Researcher: What surface does this minibinder cover on its target, riboflavin kinase from Mycobacteriales?
Target: MNLLGYAAGEIVRGEGRGAPMGFPTANIAAEDESRIPEDGVYFGWFTLADGDPPRGSLHPGTWLPTLVSVGENPTFDGRKRTVEAYVIDFDADLYGANAITELTHLVRKQEQFNSIDELIVAMNGDKASARELMSRYPARPQQS
Starting binder: SETERLLKELKEAYEKRFKELMKELEEAKKKGDEKRAKRLISIINFHLTSFLWKRQRILERAQ

Folding the sequences together gives this model.
């Protein structure tokens, strides 16, 4: 299976308030932005970089299914793109880890929404799409 | 509850930023600045997606 996108880097704090809720999602400070695809929500696979210590059930080389959101970076910190992963059925402290994510399927293109309610509906669809893809791909496909 | 407190804090932070971004988007559209408007739509979509994913994680932890 060919990749639609790829990002690798340190998990950093995302936009918004920090730590009171723990580490609910993973913002990747991508070292190479050239492989980040167009804006949207994607399904793919998430792992830790070789040499990183395990985080919960996640080890380097163990690939977990994830939703990944990509868009324009609103803050000036040297990066133009922003990447956030929601690792499915997994919740552990990933802050400061080095992660790799592969984006294999486009789930939703960027759209202009007229309200938050419209986006909530779209997000519920994203989760349903991810569950269908996980059923079809119970493990990360080998690259040929 | 702790869940309700976390959700309230998350919502307040994200709503404040969302309102700021929407105001900027309206200004860009009024000026016909299509490039800036497209960039702001991307930022807003990412911001709201992030909010909803964090909200979902908090709700999952409460189960």
């Amino acid at each position: 299976m060919n990749l639609l996108g790829y990002a690798a880097g340190e998990i950093v704090r995302g936009e918004g308030r920090g730590a009171p809720m723990g580490f609910p999602t993973a913002n990747i400070a991508a070292e190479d932005e050239s492989r980040i695809p167009e804006d949207g929500v994607y399904f793919g696979w998430f792992t830790l970089a070789d040499g990183d210590p395990p985080r919960g059930s996640l080890h380097p080389g163990t690939w977990l299914p994830t939703l990944v959101s990509v868009g324009e970076n609103p803050t000036f910190d040297g990066r133009k793109r922003t990447v956030e992963a929601y690792v499915i059925d997994f919740d552990a402290d990933l802050y400061g880890a080095n992660a790799i994510t592969e984006l294999t399927h486009l789930v939703r293109k960027q759209e202009q929404f007229n309200s938050i309610d419209e986006l909530i509906v779209a997000m519920n669809g994203d989760k349903a799409s991810a569950r269908e893809l996980m059923s079809r791909y119970p493990a990360r496909p080998q690259q040929s | 509850s702790e869940t309700e407190r976390l959700l309230k804090e998350l919502k307040e932070a994200y709503e404040k930023r969302f309102k700021e971004l929407m105001k900027e988007l309206e200004e860009a559209k009024k000026k016909g600045d299509e490039k800036r408007a497209k960039r702001l739509i991307s930022i807003i979509n990412f911001h709201l997606t992030s909010f909803l994913w964090k909200r979902q994680r908090i709700l999952e932890r409460a189960q």

Modeller: It covers a patch of strands, the flanking loops and a neighbouring helix, mostly through its own second helix. All structures and binding effects here are computed, not measured.

Researcher: Could phenylalanine in place of the binder's Leu48 cost it some grip?

Modeller: Yes, the predicted grip loosens, so leucine stays. Either side chain rests on Leu119 in the target's helix, so the ring finds no new partner. Meanwhile binder Gln56 loses target Tyr86 and Lys127.

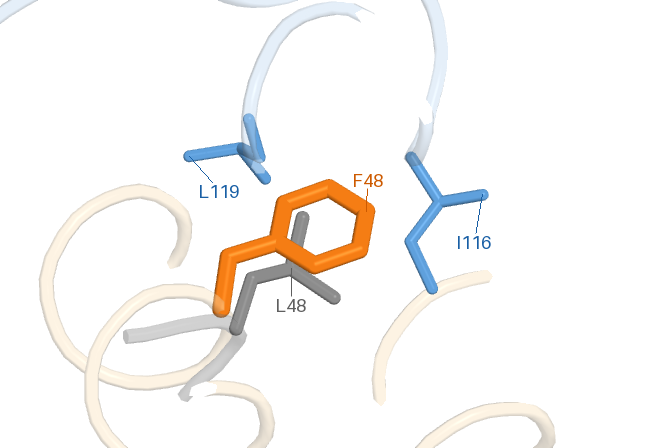
Phenylalanine in place of Leu48 near target Ile116 and Leu119, with the old side chain gray, the new one orange and target residues blue. Only one of the repeated predictions is pictured each time, with dashes for its possible hydrogen bonds; the text follows the consensus of the predictions, so the two can differ.

Researcher: If lysine in place of binder Ile43 were the only difference, would binding remain the same?

Modeller: No, predicted binding increases, making this the best design so far. Isoleucine lies against target loop residues Glu72 and Pro74, while lysine keeps only Pro74. A positive charge may suit this acidic loop, but the contacts don't explain the gain.

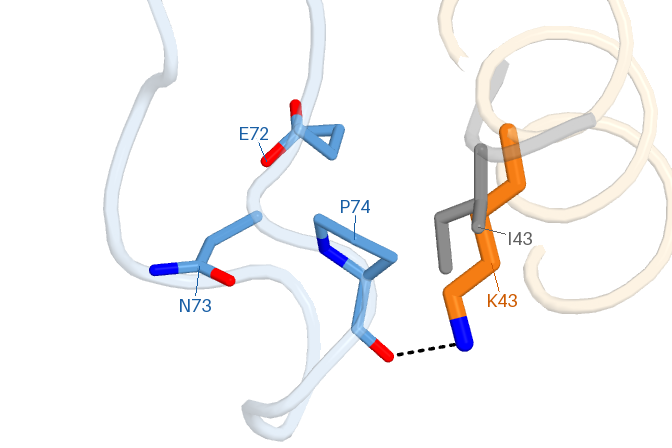
Lysine in place of Ile43, beside target Glu72, Asn73 and Pro74.

Researcher: Does asparagine in place of its Thr49 make this a better binder?

Modeller: No, a worse one in the predictions, so threonine stays this round. Both hydrogen-bond to target Arg108. Binder Phe46 loses touch with target Gly71, but the cause is unclear.

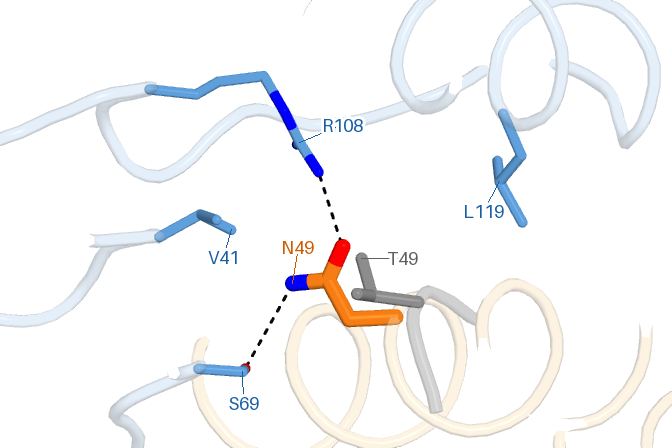
Asparagine in place of Thr49, near target Ser69 and Arg108.

Researcher: Explain how phenylalanine in place of binder Trp53, with aspartate in place of Glu60, changes binding.

Modeller: The pair boosts predicted binding, and both carry forward. The smaller ring covers the same target residues: Leu67, Val68, Ser69, Glu84 and Tyr86 on the strands, and Met123 on the helix. Aspartate keeps glutamate's hydrogen bond to target Tyr86. Smaller side chains may fit more comfortably, but neither can take sole credit.

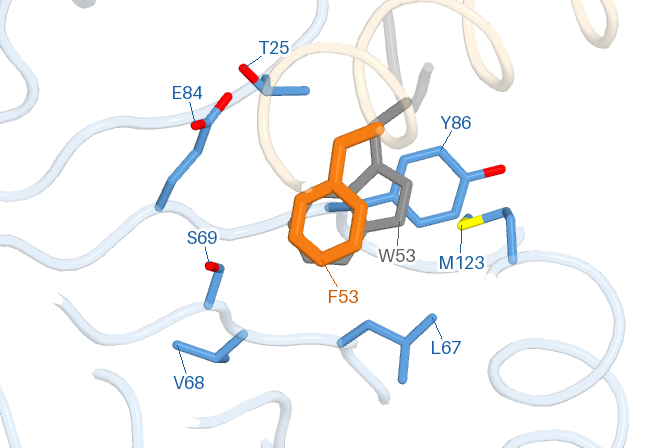
Phenylalanine in place of Trp53, among target Leu67, Ser69, Glu84, Tyr86 and Met123.

Researcher: What happens if we go with isoleucine in place of binder Ala13 and asparagine in place of Thr49?

Modeller: Predicted binding improves, giving a new best design so far. On the first helix, alanine has no steady partner, whereas isoleucine reaches target loop residues Gly18 and Ala19. Threonine hydrogen-bonds only to target Arg108; asparagine now adds Ser69 and Gln110. Asparagine alone hurt an earlier design, so either its surroundings matter or isoleucine outweighs it.

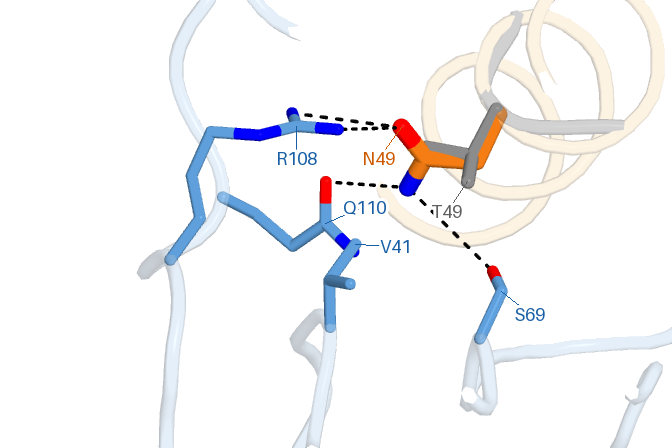
Asparagine in place of Thr49, with target Ser69, Arg108 and Gln110.

Researcher: Could glutamine in place of binder Phe46, with isoleucine in place of Leu52, cost some grip?

Modeller: Yes, the modelled grip loosens, and neither is kept. Phenylalanine spreads across the target's strands at Ser69 to Gly71 and Thr82 to Glu84, which glutamine only grazes. Isoleucine retains leucine's partners, making the lost ring the likelier cause.

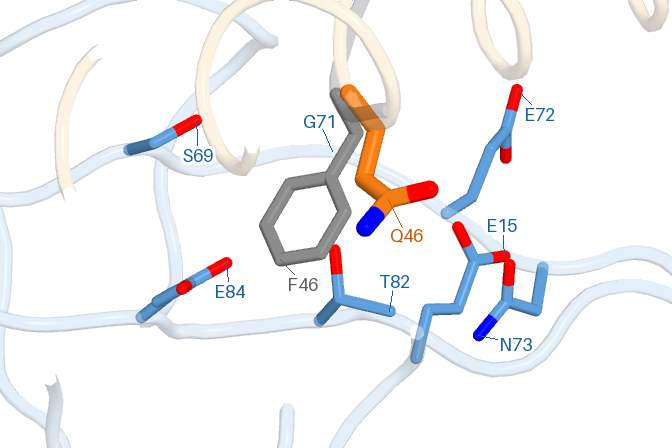
Glutamine in place of Phe46, near target Gly71, Glu72, Thr82 and Glu84.

Researcher: With phenylalanine in place of binder Leu6 as the only difference, would binding remain the same?

Modeller: Yes, it is predicted to stay about the same, and leucine remains. Both lean on target Pro20, so the extra bulk seems to add nothing.

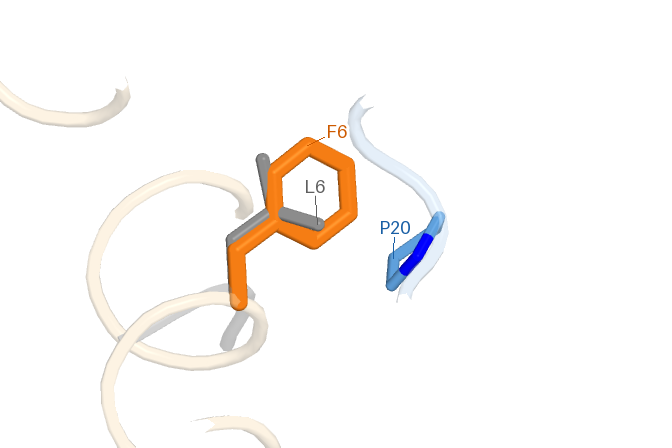
Phenylalanine in place of Leu6, beside target Pro20.

Researcher: Do phenylalanine in place of its Tyr14 and glutamine in place of Phe53 make a better binder?

Modeller: No, a far worse one by prediction, and both are dropped. Tyrosine lies against target Glu15 and Gly16, and Phe53 covers the strands, but the variant cannot be placed reliably. I suspect the lost ring at 53, though the pair prevents a firm conclusion.

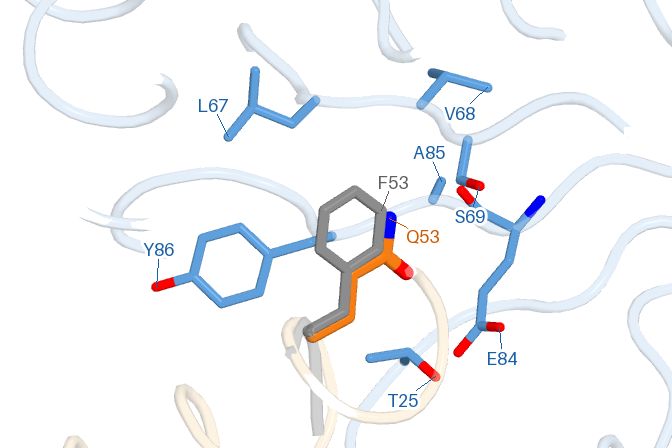
Glutamine in place of Phe53, laid onto the earlier design's pose near target Leu67, Ser69, Glu84 and Tyr86.

Researcher: Briefly, how does asparagine in place of binder Asp60 change binding?

Modeller: It erodes predicted binding, so aspartate stays. The hydrogen bond to target Tyr86 survives, but a neutral amide may accept it less strongly. Binder Lys54, Arg57 and Arg61 also lose contacts.

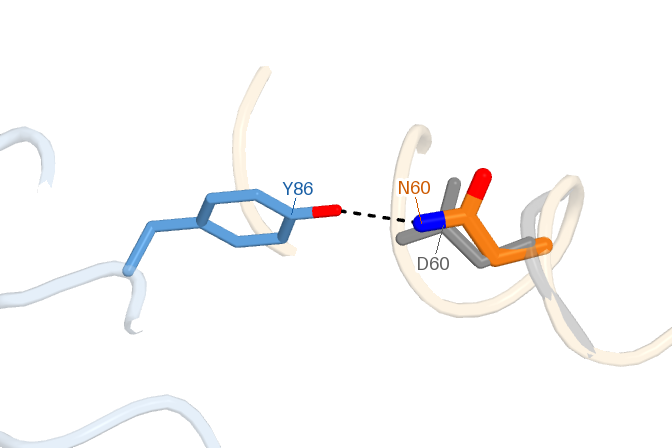
Asparagine in place of Asp60, beside target Tyr86.

Researcher: What happens with isoleucine in place of binder Asn49 and glutamate in place of Gln56?

Modeller: Predicted binding gets much weaker, and neither is kept. Glutamate retains glutamine's contacts and adds a salt bridge to target Lys127. Isoleucine, however, trades asparagine's hydrogen bonds for contact with target Val41 and Ser69, possibly stranding polar groups. Either mutation could contribute.

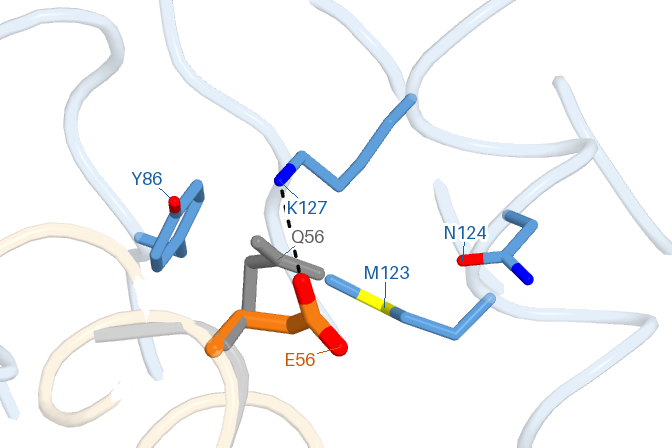
Glutamate in place of Gln56, near target Tyr86, Met123 and Lys127.

Researcher: Could valine in place of binder Asn49, on its own, cost some grip?

Modeller: Yes, the computed grip loosens, so asparagine stays. Valine touches target Val41 and Ser69, but its side chain cannot hydrogen-bond to Ser69, Arg108 or Gln110. This spot appears to favor a polar partner.

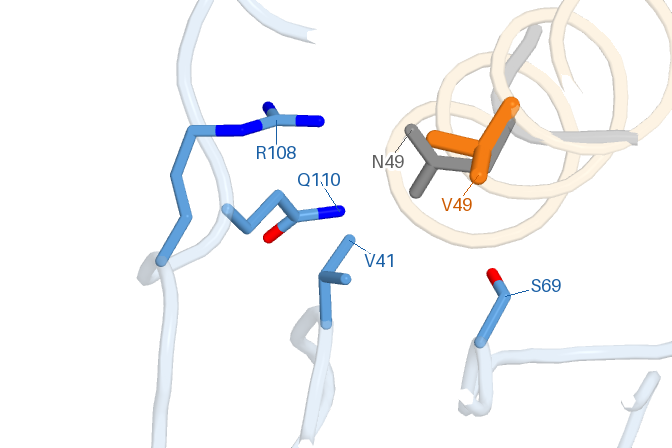
Valine in place of Asn49, among target Val41, Ser69, Arg108 and Gln110.

Researcher: If phenylalanine in place of binder Leu52 were the only difference, would binding remain the same?

Modeller: No, it is expected to decrease, and leucine stays. The ring keeps Leu119, Ile120 and Met123 on the target's helix and adds Asn124, but binder Gln56 loses target Met123. The bulk may disturb the surrounding fit.

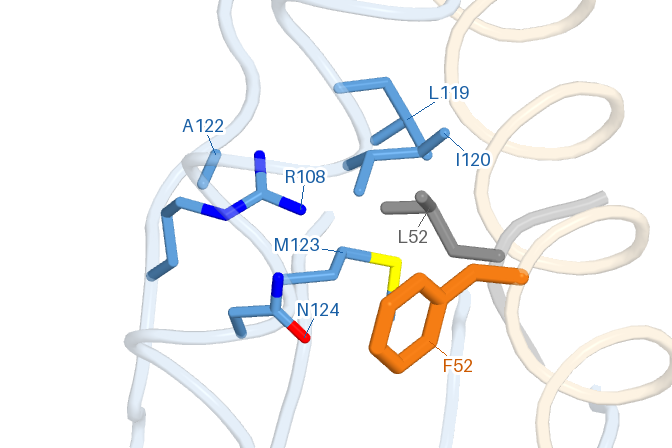
Phenylalanine in place of Leu52, near target Leu119, Ile120, Met123 and Asn124.

Researcher: Does histidine in place of its Ser42, with phenylalanine in place of Leu52, make a better binder?

Modeller: No, it is predicted to be far worse, and both are dropped. Histidine keeps serine's hydrogen bond to target Asp39 and adds Gln110, but loses the one to Glu72's backbone. Phe52 also slips off target Ile120. The decline exceeds that of Phe52 alone, suggesting histidine is too bulky here.

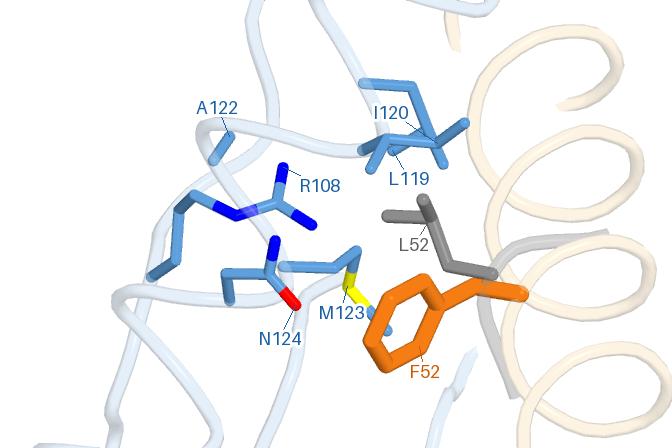
Phenylalanine in place of Leu52, near target Leu119, Met123 and Asn124.

Researcher: Explain how glutamine in place of binder Arg5, with phenylalanine in place of Leu52, changes binding.

Modeller: They erode modelled binding, so neither is kept. Arginine only brushes target Pro20, and glutamine has no steady partner. Phe52 reaches as far as target Lys127, yet the outcome resembles Phe52 alone, so position 5 probably matters little.

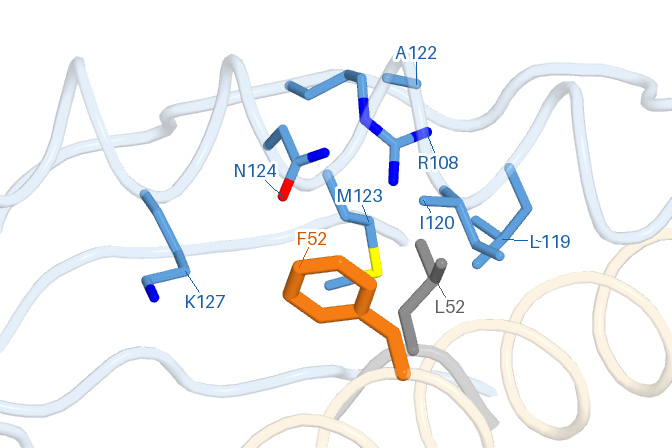
Phenylalanine in place of Leu52, near target Leu119, Met123, Asn124 and Lys127.

Researcher: What happens if we go with arginine in place of binder Ser50?

Modeller: Predicted binding gets weaker, so serine stays. Arginine replaces a hydrogen bond to target Glu84 with salt bridges to Glu84 and Glu15. But binder His47 loses its hold on that same Glu15, so arginine may just displace a useful neighbour.

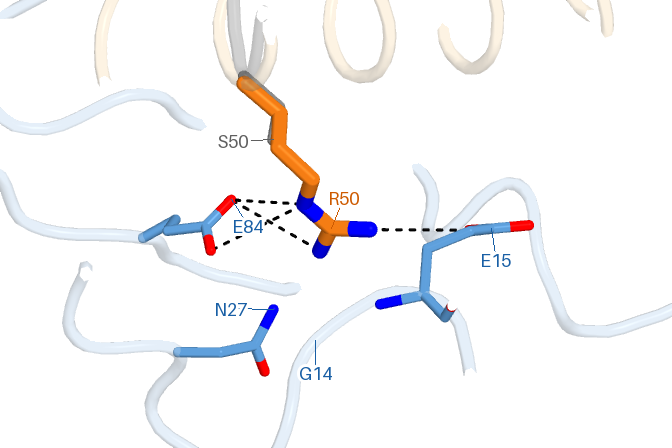
Arginine in place of Ser50, near target Gly14, Glu15 and Glu84.

Researcher: Could phenylalanine in place of binder Lys54 cost some grip?

Modeller: Yes, the predicted grip loosens sharply, and lysine stays. Lysine lies along target Met21 and Pro24 and forms a salt bridge with Glu84. The ring instead meets target Gly18, Phe23 and Thr25, and the binder shifts, perhaps for want of that charged anchor.

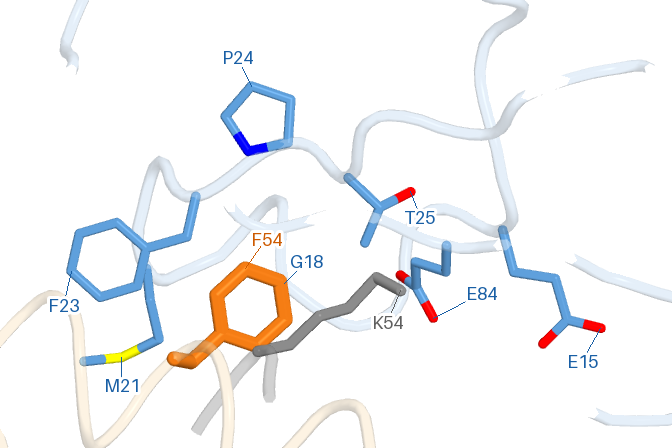
Phenylalanine in place of Lys54, near target Gly18, Phe23, Thr25 and Glu84.

Researcher: With methionine in place of binder Phe46 and tryptophan in place of Arg55, would binding remain the same?

Modeller: No, predicted binding decreases, and neither is kept. Tryptophan touches target Ile120, just as arginine does. Methionine keeps much of phenylalanine's footprint but loses target Val83 and Glu84. A flat ring may cover these strands better, though tryptophan could share the blame.

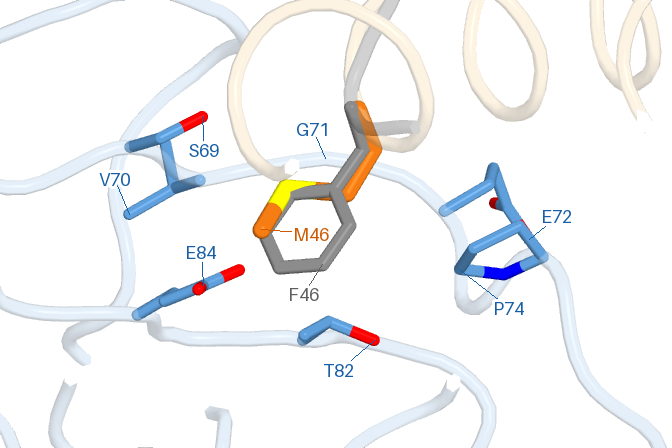
Methionine in place of Phe46, near target Ser69, Gly71, Thr82 and Glu84.

Researcher: Do glutamine in place of its Phe53 and proline in place of Arg57 make a better binder?

Modeller: No, a far worse one in the predictions, with a shifted pose, so both are dropped. Glutamine gives up the ring's broad contact and merely skims target Glu15 and Glu84. Proline loses arginine's hydrogen bonds to the target's backbone at Pro24, Val87 and Phe90, and may distort the binder's helix.

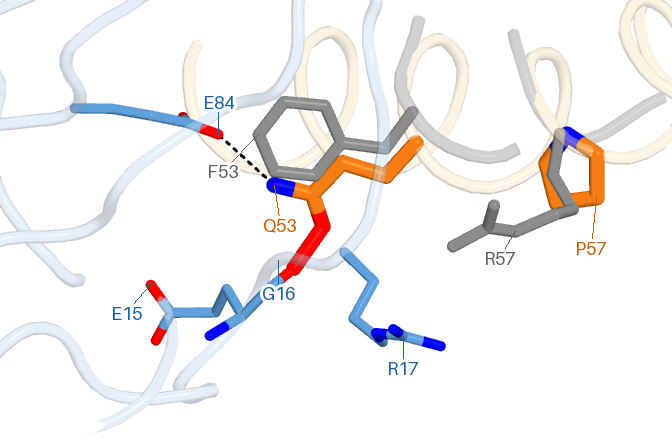
Glutamine in place of Phe53 and proline in place of Arg57, with the old binder laid onto the new pose near target Glu15, Gly16, Arg17 and Glu84.

Researcher: Which design comes out best overall?

Modeller: The one from round five, carrying Ile13, Lys43, Asn49, Phe53 and Asp60. It is predicted to bind far better than the starting design, with a confidently modelled interface.
Final binder: SETERLLKELKEIYEKRFKELMKELEEAKKKGDEKRAKRLISKINFHLNSFLFKRQRILDRAQ

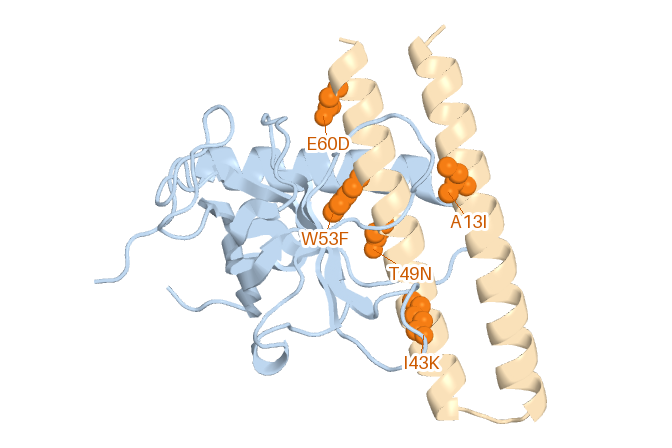
The final complex, with the target pale blue, the binder pale orange and side chains that differ from the start as orange spheres.

Researcher: What does this target want from a binder?

Modeller: The predictions favor phenylalanines at binder positions 46 and 53 over the target's strands, and leucines at 48 and 52 against its helix. Around these, they favor small serines at 42 and 50, lysines at 43 and 54, and aspartate at 60. Arg57 holds the target's backbone, while Ile13 and Asn49, which help as a pair, supply loop contact and hydrogen bonds respectively.

They suggest avoiding polar replacements for the central rings, nonpolar ones at 49 or 54, extra bulk at 42, 48, 50 or 52, and proline within the helix. A new contact or salt bridge does not ensure better predicted binding, especially when existing contacts are lost.